Engineer: The target is a blue (type 1) copper domain-containing protein from Candidatus Nitrosocosmicus sp. SS.

Target sequence: MIVGPIQNANSQSADTIANHAVVDNRGITNKVSNNSSVIEGVTVRIVPGATLLTDTAYNPNPIKIMRGQTVLWLNEDSGFHTVTSGGVNDPNSGILFDSGLTGPTMLSSKGKTFSYQFNVPGEFPYYCILHPGMVGTVTVT

Starting nanobody, numbered sequentially: QVQLQESGGGLVQAGGSLRLSCAVSGITGDVDIYYWYRQAPGKQRELVAIILRNGRTDYADSAKGRFTISRDNTKNTVYLQMDNLKPEDTAVYYCNAYAEGGQYWGQGTQVTVSS

Computed backbone of the complex, before any changes:
């Protein structure tokens, strides 16, 4: 069993807007101190029409990051989705990270975000619990 | 062919209870995840409750504390026990199941809560 990252969950700084500076735009790129080489690699989008897709509903997929980096998922679809660790038949589904079906980090509509910092190397599959055919993987080195 | 059949809807006075059922046929194994959704007139369909194969459940805030989802895998059936019903629970309730790599909808059952 891989030891899950000891995380301080991000919660929603989203002050929606990350506001402060960030909101300066969508924050798609300078989120967490990313380095330039992975600017696209630290944001994963849930694409419009995701419910009809499988391994392309989360883009990019897989996403490759280094330990210590944070991935931000941005819902660009109009529907409700999740980022739930594990897989549909995994007894540990959601234990490492879960954007959830309630609460401030839920990806209930377009523009909502969820973040998680990955501190342990490994492969971390995840899926949408509402649309289990939507699957992705974070690869951490 | 996978089919979902809801039953148990009807008219009930506020404060009353109903139990919805949804039986799944046309599959050979267990359903992975069952969902209940509802759609009131003029509103978007919304998730009410979810139950996974391992028994984990989750609920929308509007349902917490009053509704209980459960499943009987020997009958491929999901249930929604709805207690302390309120007029705002009036809606068509749909079951949905993810099984064998596909996701399937029932046709819905009407629940009407009168004051």
């Amino acid at each position: 069993m891989i030891v899950g990252p000891i995380q301080n969950a991000n919660s929603q700084s989203a002050d929606t807007i990350a506001n402060h500076a960030v909101v300066d735009n969508r924050g798609i790129t300078n989120k967490v101190s990313n380095n330039s080489s992975v600017i696209e690699g630290v944001t994963v989008r849930i694409v419009p029409g995701a419910t009809l897709l499988t391994d392309t509903a989360y883009n990019p997929n897989p996403i490759k990051i280094m330990r210590g980096q944070t991935v931000l998922w941005l819902n660009e679809d109009s529907g409700f989705h999740t980022v739930t660790s594990g897989g549909v038949n995994d007894p540990n589904s959601g234990i490492l990270f879960d954007s959830g079906l309630t609460g401030p980090t839920m990806l209930s509509s377009k523009g909502k975000t969820f973040s998680y910092q990955f501190n342990v190397p490994g492969e971390f599959p995840y899926y949408c619990i509402l649309h289990p055919g939507m699957v992705g993987t974070v690869t951490v080195t | 062919q996978v089919q979902l059949q809801e039953s148990g809807g009807g008219l009930v006075q506020a404060g009353g209870s109903l139990r919805l059922s949804c039986a799944v046929s046309g599959i050979t194994g267990d359903v992975d995840i069952y969902y209940w959704y509802r759609q009131a007139p003029g509103k978007q369909r919304e998730l009410v409750a979810i139950i996974l194969r391992n028994g984990r459940t989750d609920y929308a805030d509007s349902a917490k504390g009053r509704f209980t989802i459960s499943r009987d895998n020997t009958k491929n059936t999901v249930y929604l026990q709805m207690d302390n019903l309120k007029p705002e629970d009036t809606a068509v309730y749909y079951c949905n199941a993810y099984a064998e790599g596909g996701q399937y909808w029932g046709q819905g059952t009407q629940v009407t809560v009168s004051s």

Analyst: All structures and binding effects here are computed predictions, plausible but unmeasured.

Engineer: Does the nanobody gain or lose affinity with Y35->E, D58->S and Y98->F?

Analyst: It is predicted to lose a great deal. In the starting design, our reference, binder Y35 hydrogen-bonds to the backbone of target I129 and rests against L130, while binder D58 meets target L101. The variant has no reliable placement, perhaps because glutamate puts charge against a hydrophobic patch.

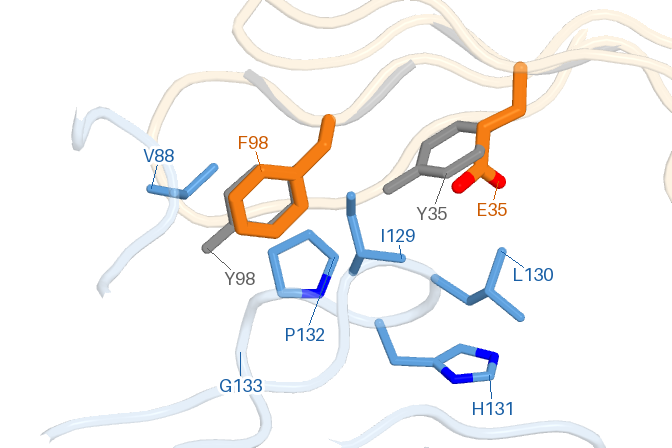
Y35->E and Y98->F overlaid on the reference pose near target V88, I129 and L130, with old side chains gray, new ones orange and target residues blue. Only one of the repeated predictions is pictured each time, with dashes for its possible hydrogen bonds; the text goes by what most predictions agree on, which may be fewer bonds.

Engineer: Might D32->V, Y98->V and Q103->W bind more poorly?

Analyst: Yes, far poorer binding is expected. Binder D32 and Y98 normally touch target V88, and binder Q103 hydrogen-bonds to the target's L130 backbone. No convincing complex forms, possibly because valine lacks tyrosine's reach and tryptophan lacks glutamine's amide.

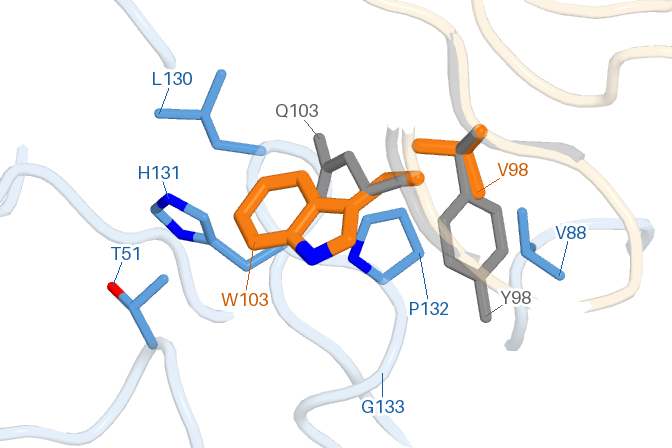
Q103->W and Y98->V on the reference pose, near target V88, L130 and P132.

Engineer: Is the variant with I50->L and Q103->F a stronger binder than the reference?

Analyst: No, it is modelled as much weaker, with an uncertain pose. Binder I50 lies against target I129, and leucine preserves its hydrophobic character. Phenylalanine cannot supply the side-chain hydrogen bond of binder Q103, making it the likelier culprit.

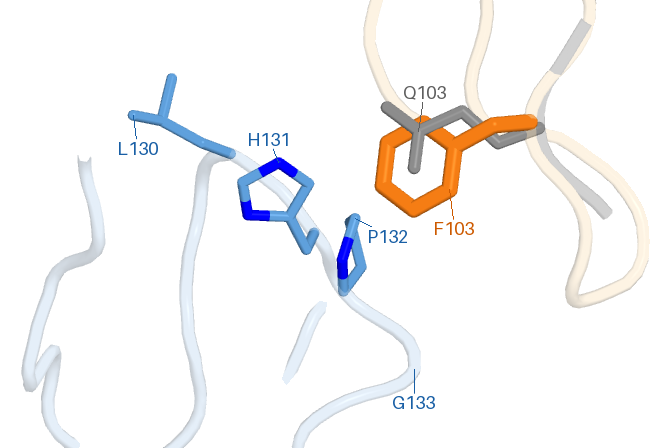
Q103->F on the reference pose, near target L130 and P132.

Engineer: What's the verdict on Y35->R with R56->Y?

Analyst: Unfavorable: much weaker predicted binding, and no dependable pose. In the reference, binder R56 in CDR2 forms a salt bridge with target D98 and hydrogen-bonds to the S93 backbone. Tyrosine removes that charge, while binder R35 would bring one beside hydrophobic target L130.

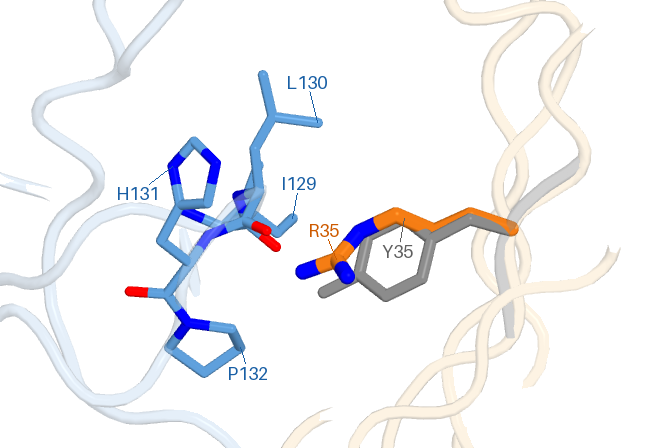
Y35->R on the reference pose, near target I129 and L130.

Engineer: Compared with the reference, does Y35->F improve binding?

Analyst: No, predicted binding declines. The ring still contacts target I129 and L130, but the backbone hydrogen bond disappears. New contacts, binder I33 with target P132 and binder D61 with target T102, apparently do not compensate. This suggests that the CDR1 hydroxyl itself matters.

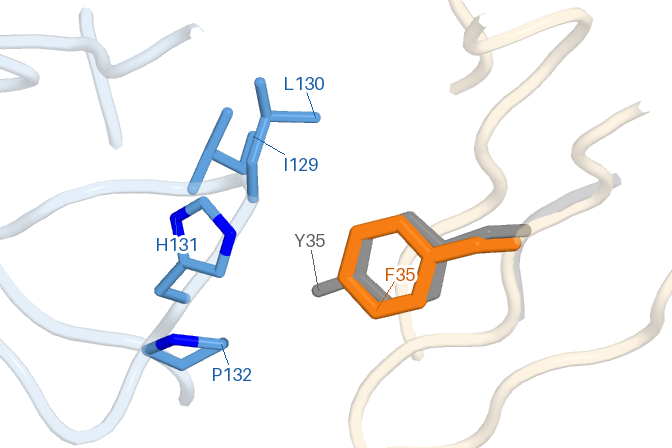
Y35->F beside target I129 and L130.

Engineer: Does Y35->H with Y98->W gain or lose affinity?

Analyst: It loses heavily in the prediction, and its placement is unresolved. The shorter histidine may not reach the target's I129 backbone, and tryptophan may be too bulky where binder Y98, in CDR3, lies against target V88 and P132.

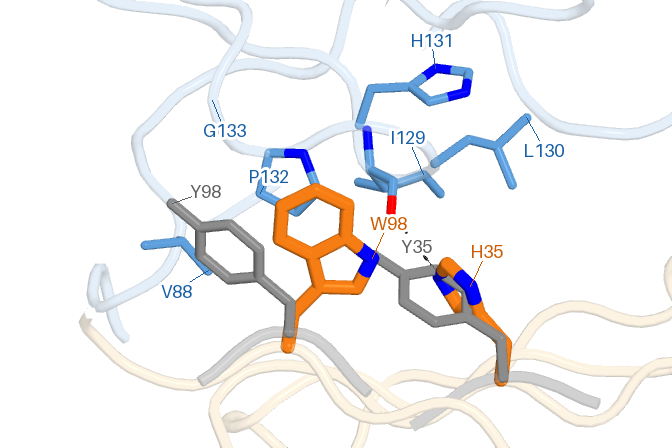
Y98->W and Y35->H near target V88, I129 and P132.

Engineer: Might D32->N, R53->N and Q103->W weaken binding?

Analyst: Yes, much weaker binding is expected. Binder D32 contacts target V88, and binder R53 only grazes target N89. Replacing the binder's Q103 amide with a large ring may hurt, but without a trustworthy pose the cause stays open.

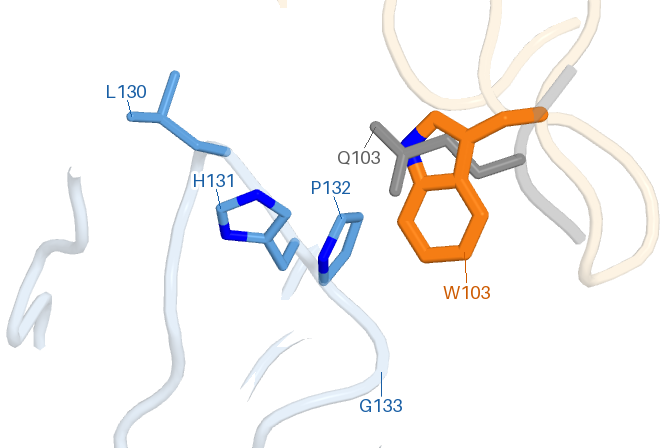
Q103->W near target L130 and P132.

Engineer: Is the I33->Y variant a stronger binder?

Analyst: No, it is predicted to be weaker. Binder I33 sits against target V88, but the variant docks differently, its tyrosine hydrogen-bonding to target R45 and E76 and touching V47 and P48. The ring may fit poorly at the original site.

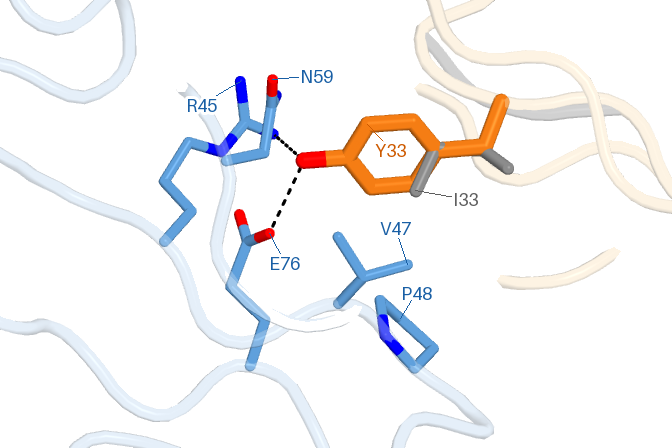
I33->Y near target R45, V47, P48 and E76, with the old binder overlaid on the new pose.

Engineer: What's the verdict on Y35->S, R56->H and Y59->H?

Analyst: Unfavorable: computed binding is far weaker, with no settled pose. Binder Y59 only brushes target T102, so losing the ring against target L130 and the salt bridge to target D98 probably matters more.

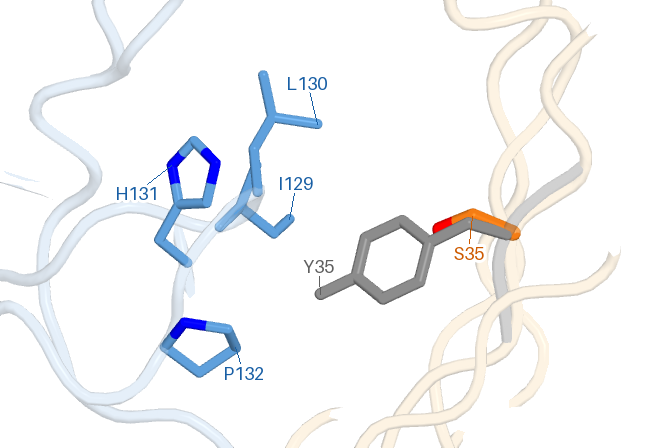
Y35->S on the reference pose, near target I129 and L130.

Engineer: Do I33->E, N54->S and Q103->Y improve on the reference?

Analyst: No, predicted binding falls sharply, and the docking is uncertain. Binder N54 hardly reaches target P91, leaving little to lose. Charge beside hydrophobic target V88 could be costly, as could disturbing the hydrogen bond to target L130.

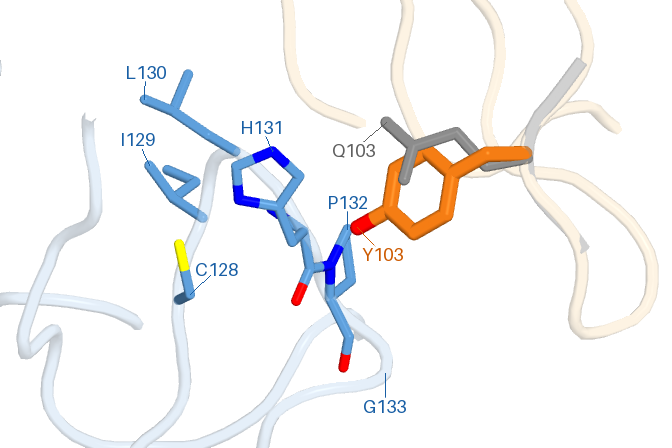
Q103->Y on the reference pose, near target L130 and P132.

Engineer: Does Y98->R with Q103->R gain or lose affinity?

Analyst: A large loss is predicted, with no credible pose. These CDR3 positions normally meet target V88, P132 and the L130 backbone. Two flexible, positive side chains probably suit that largely nonpolar surface poorly.

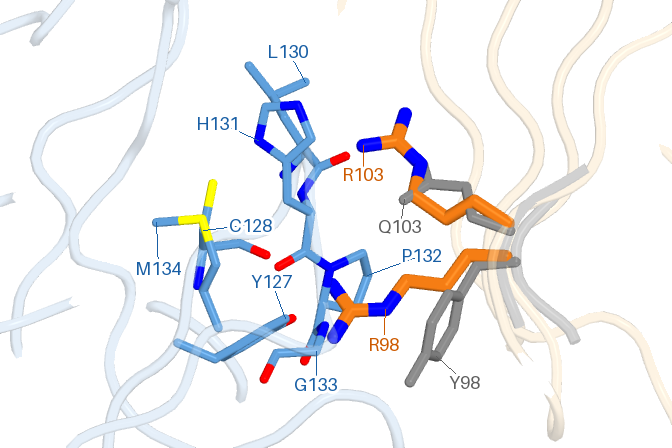
Y98->R and Q103->R on the reference pose, near target L130 and P132.

Engineer: Might Y35->F, R56->I and D58->E bind more poorly?

Analyst: Yes, far poorer binding is expected. Y35->F alone keeps a pose, whereas this variant has no clear one, so the other mutations seem to add harm. They remove the positive partner of target D98 and lengthen an acidic side chain beside target L101.

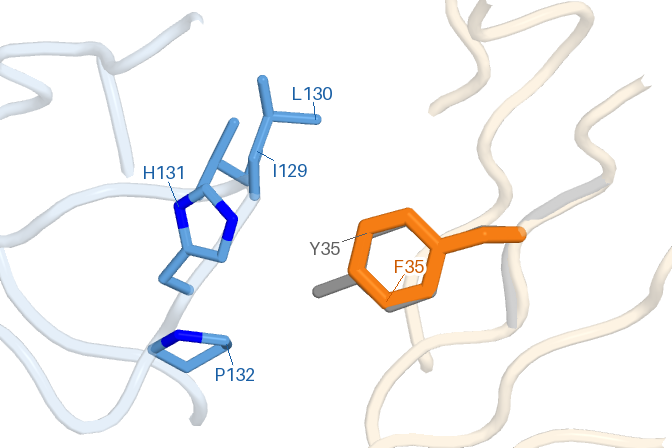
Y35->F on the reference pose, near target I129 and L130.

Engineer: Is the variant with I50->L and N54->Y a stronger binder?

Analyst: Yes, it is predicted to be stronger and becomes the reference. Binder L50 reaches target L101 as well as I129. Binder Y54 lies along target N89, D90 and P91, a loop that asparagine scarcely reaches, and framework D61 picks up target T102. Broader packing plausibly helps, though neither mutation is isolated.

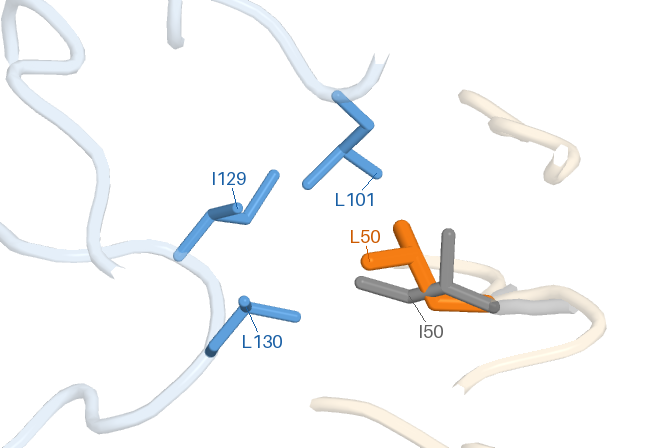
I50->L beside target L101, I129 and L130.

Engineer: What's the verdict on L50->R with R56->L?

Analyst: Unfavorable: much weaker modelled binding, without a reliable pose. The swap probably mismatches both sites, placing charge against target L101 and I129 and a hydrocarbon beside target D98.

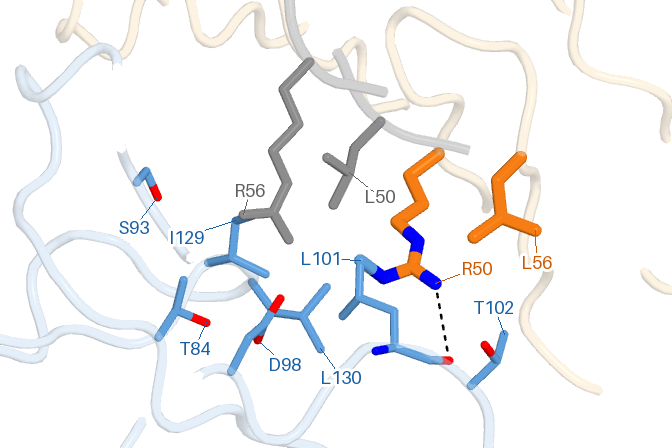
L50->R and R56->L near target D98, L101 and I129.

Engineer: Compared with the reference, does D58->Y improve binding?

Analyst: Yes, predicted binding improves, and this becomes the reference. Aspartate contacts only target L101, whereas tyrosine lies against target D98, L101 and I129 and hydrogen-bonds to D98. A ring with a polar tip seems suited to this mixed surface, and removing negative charge near target D98 may also help.

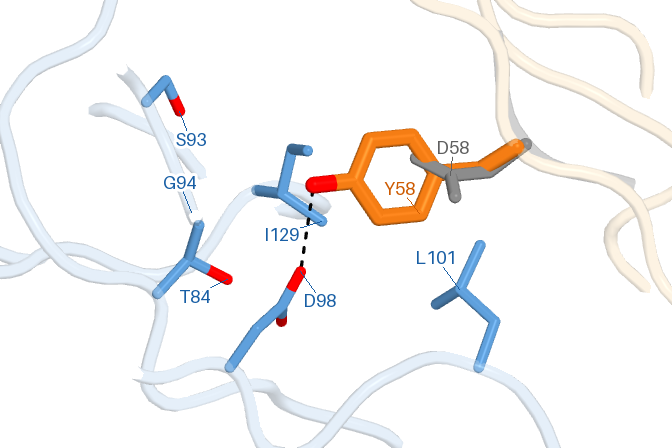
D58->Y beside target D98, L101 and I129.

Engineer: Do L50->V, L52->M and Y98->L raise or lower affinity?

Analyst: They lower predicted affinity greatly. Binder V50 only skims target L101 and I129, binder M52 gives up leucine's contact with target I129, and binder L98 keeps target P132 but loses V88. The hydrogen bond from binder Q103 to target L130 also goes, suggesting a generally looser fit.

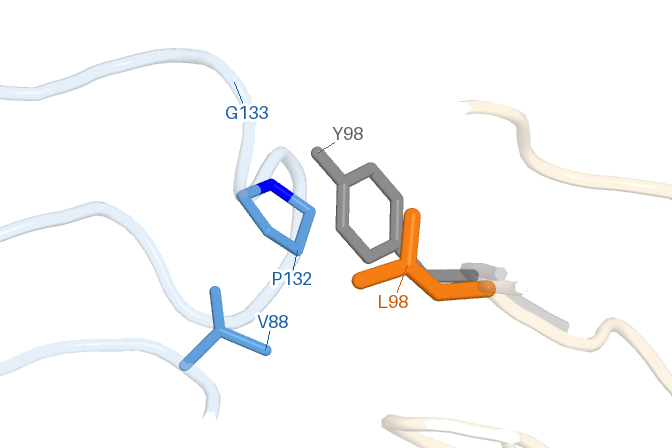
Y98->L near target V88 and P132.

Engineer: Might T28->I, D32->K and R53->L bind more poorly?

Analyst: No, better binding is expected, and all three carry forward. Beforehand, binder D32 and R53 both hydrogen-bond to target N89. Binder K32 keeps that bond and adds contact with target V88, while binder L53 only grazes both, and position 28 makes no steady contact either way.

Elsewhere, binder I33 shifts from target V88 to P132, and binder R56 gains a hydrogen bond to the target's G94 backbone. Binder L47 and L50 lose target L130 and L101, respectively. These mixed changes do not clearly explain the gain.

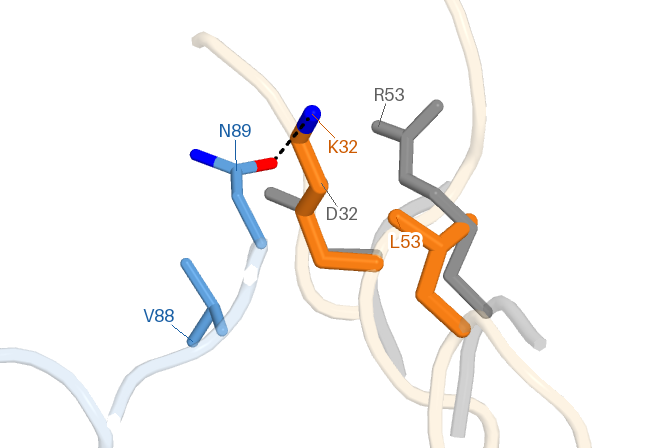
D32->K and R53->L beside target V88 and N89.

Engineer: Is the variant with R56->K and Y98->R a stronger binder?

Analyst: No, it is computed to be far weaker, with no secure placement. Lysine retains charge but may not span target G94 and D98 as arginine does, and binder R98 removes the ring against target V88 and P132.

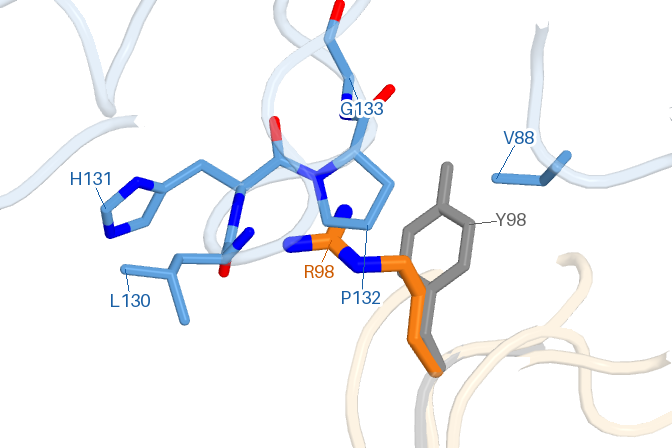
Y98->R on the reference pose, near target V88 and P132.

Engineer: Which design is best overall?

Analyst: The one carrying T28->I, D32->K, I50->L, R53->L, N54->Y and D58->Y. It has a confidently modelled interface and is predicted to bind far better than the start.

Its sequence is: QVQLQESGGGLVQAGGSLRLSCAVSGIIGDVKIYYWYRQAPGKQRELVALILLYGRTYYADSAKGRFTISRDNTKNTVYLQMDNLKPEDTAVYYCNAYAEGGQYWGQGTQVTVSS

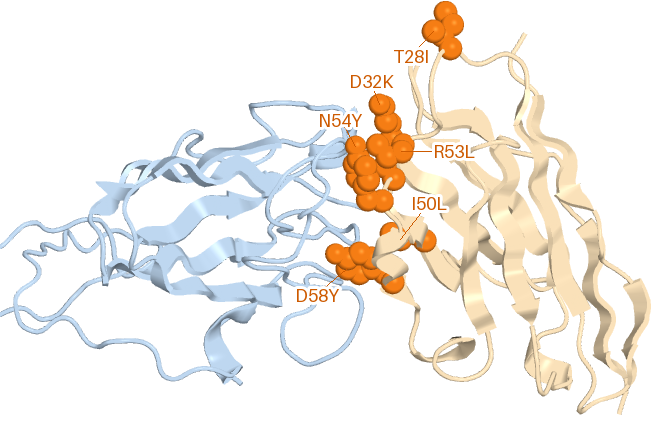
The final complex, with the target pale blue, the binder pale orange and side chains that differ from the start as orange spheres.

Engineer: What does this target want from a binder?

Analyst: The predictions favor covering its hydrophobic loop residues, V88, L101, I129, L130 and P132, while pairing nearby polar groups. Single mutations support tyrosine at binder positions 35 and 58, each combining packing with a hydrogen bond, and isoleucine over tyrosine at 33.

Combined mutations suggest, less firmly, keeping binder R56 opposite target D98, binder Y98 against target V88 and P132, and binder L50 against target I129. They also favor binder Y54 along target D90 and P91, and binder K32 beside target N89. Framework D61 and K64 add contacts with target T102.

The predictions argue against charge at binder positions 33, 35, 50 and 98, smaller side chains at 35, 50 and 98, and aromatics or arginine in place of binder Q103, although these warnings rest mostly on variants with several mutations.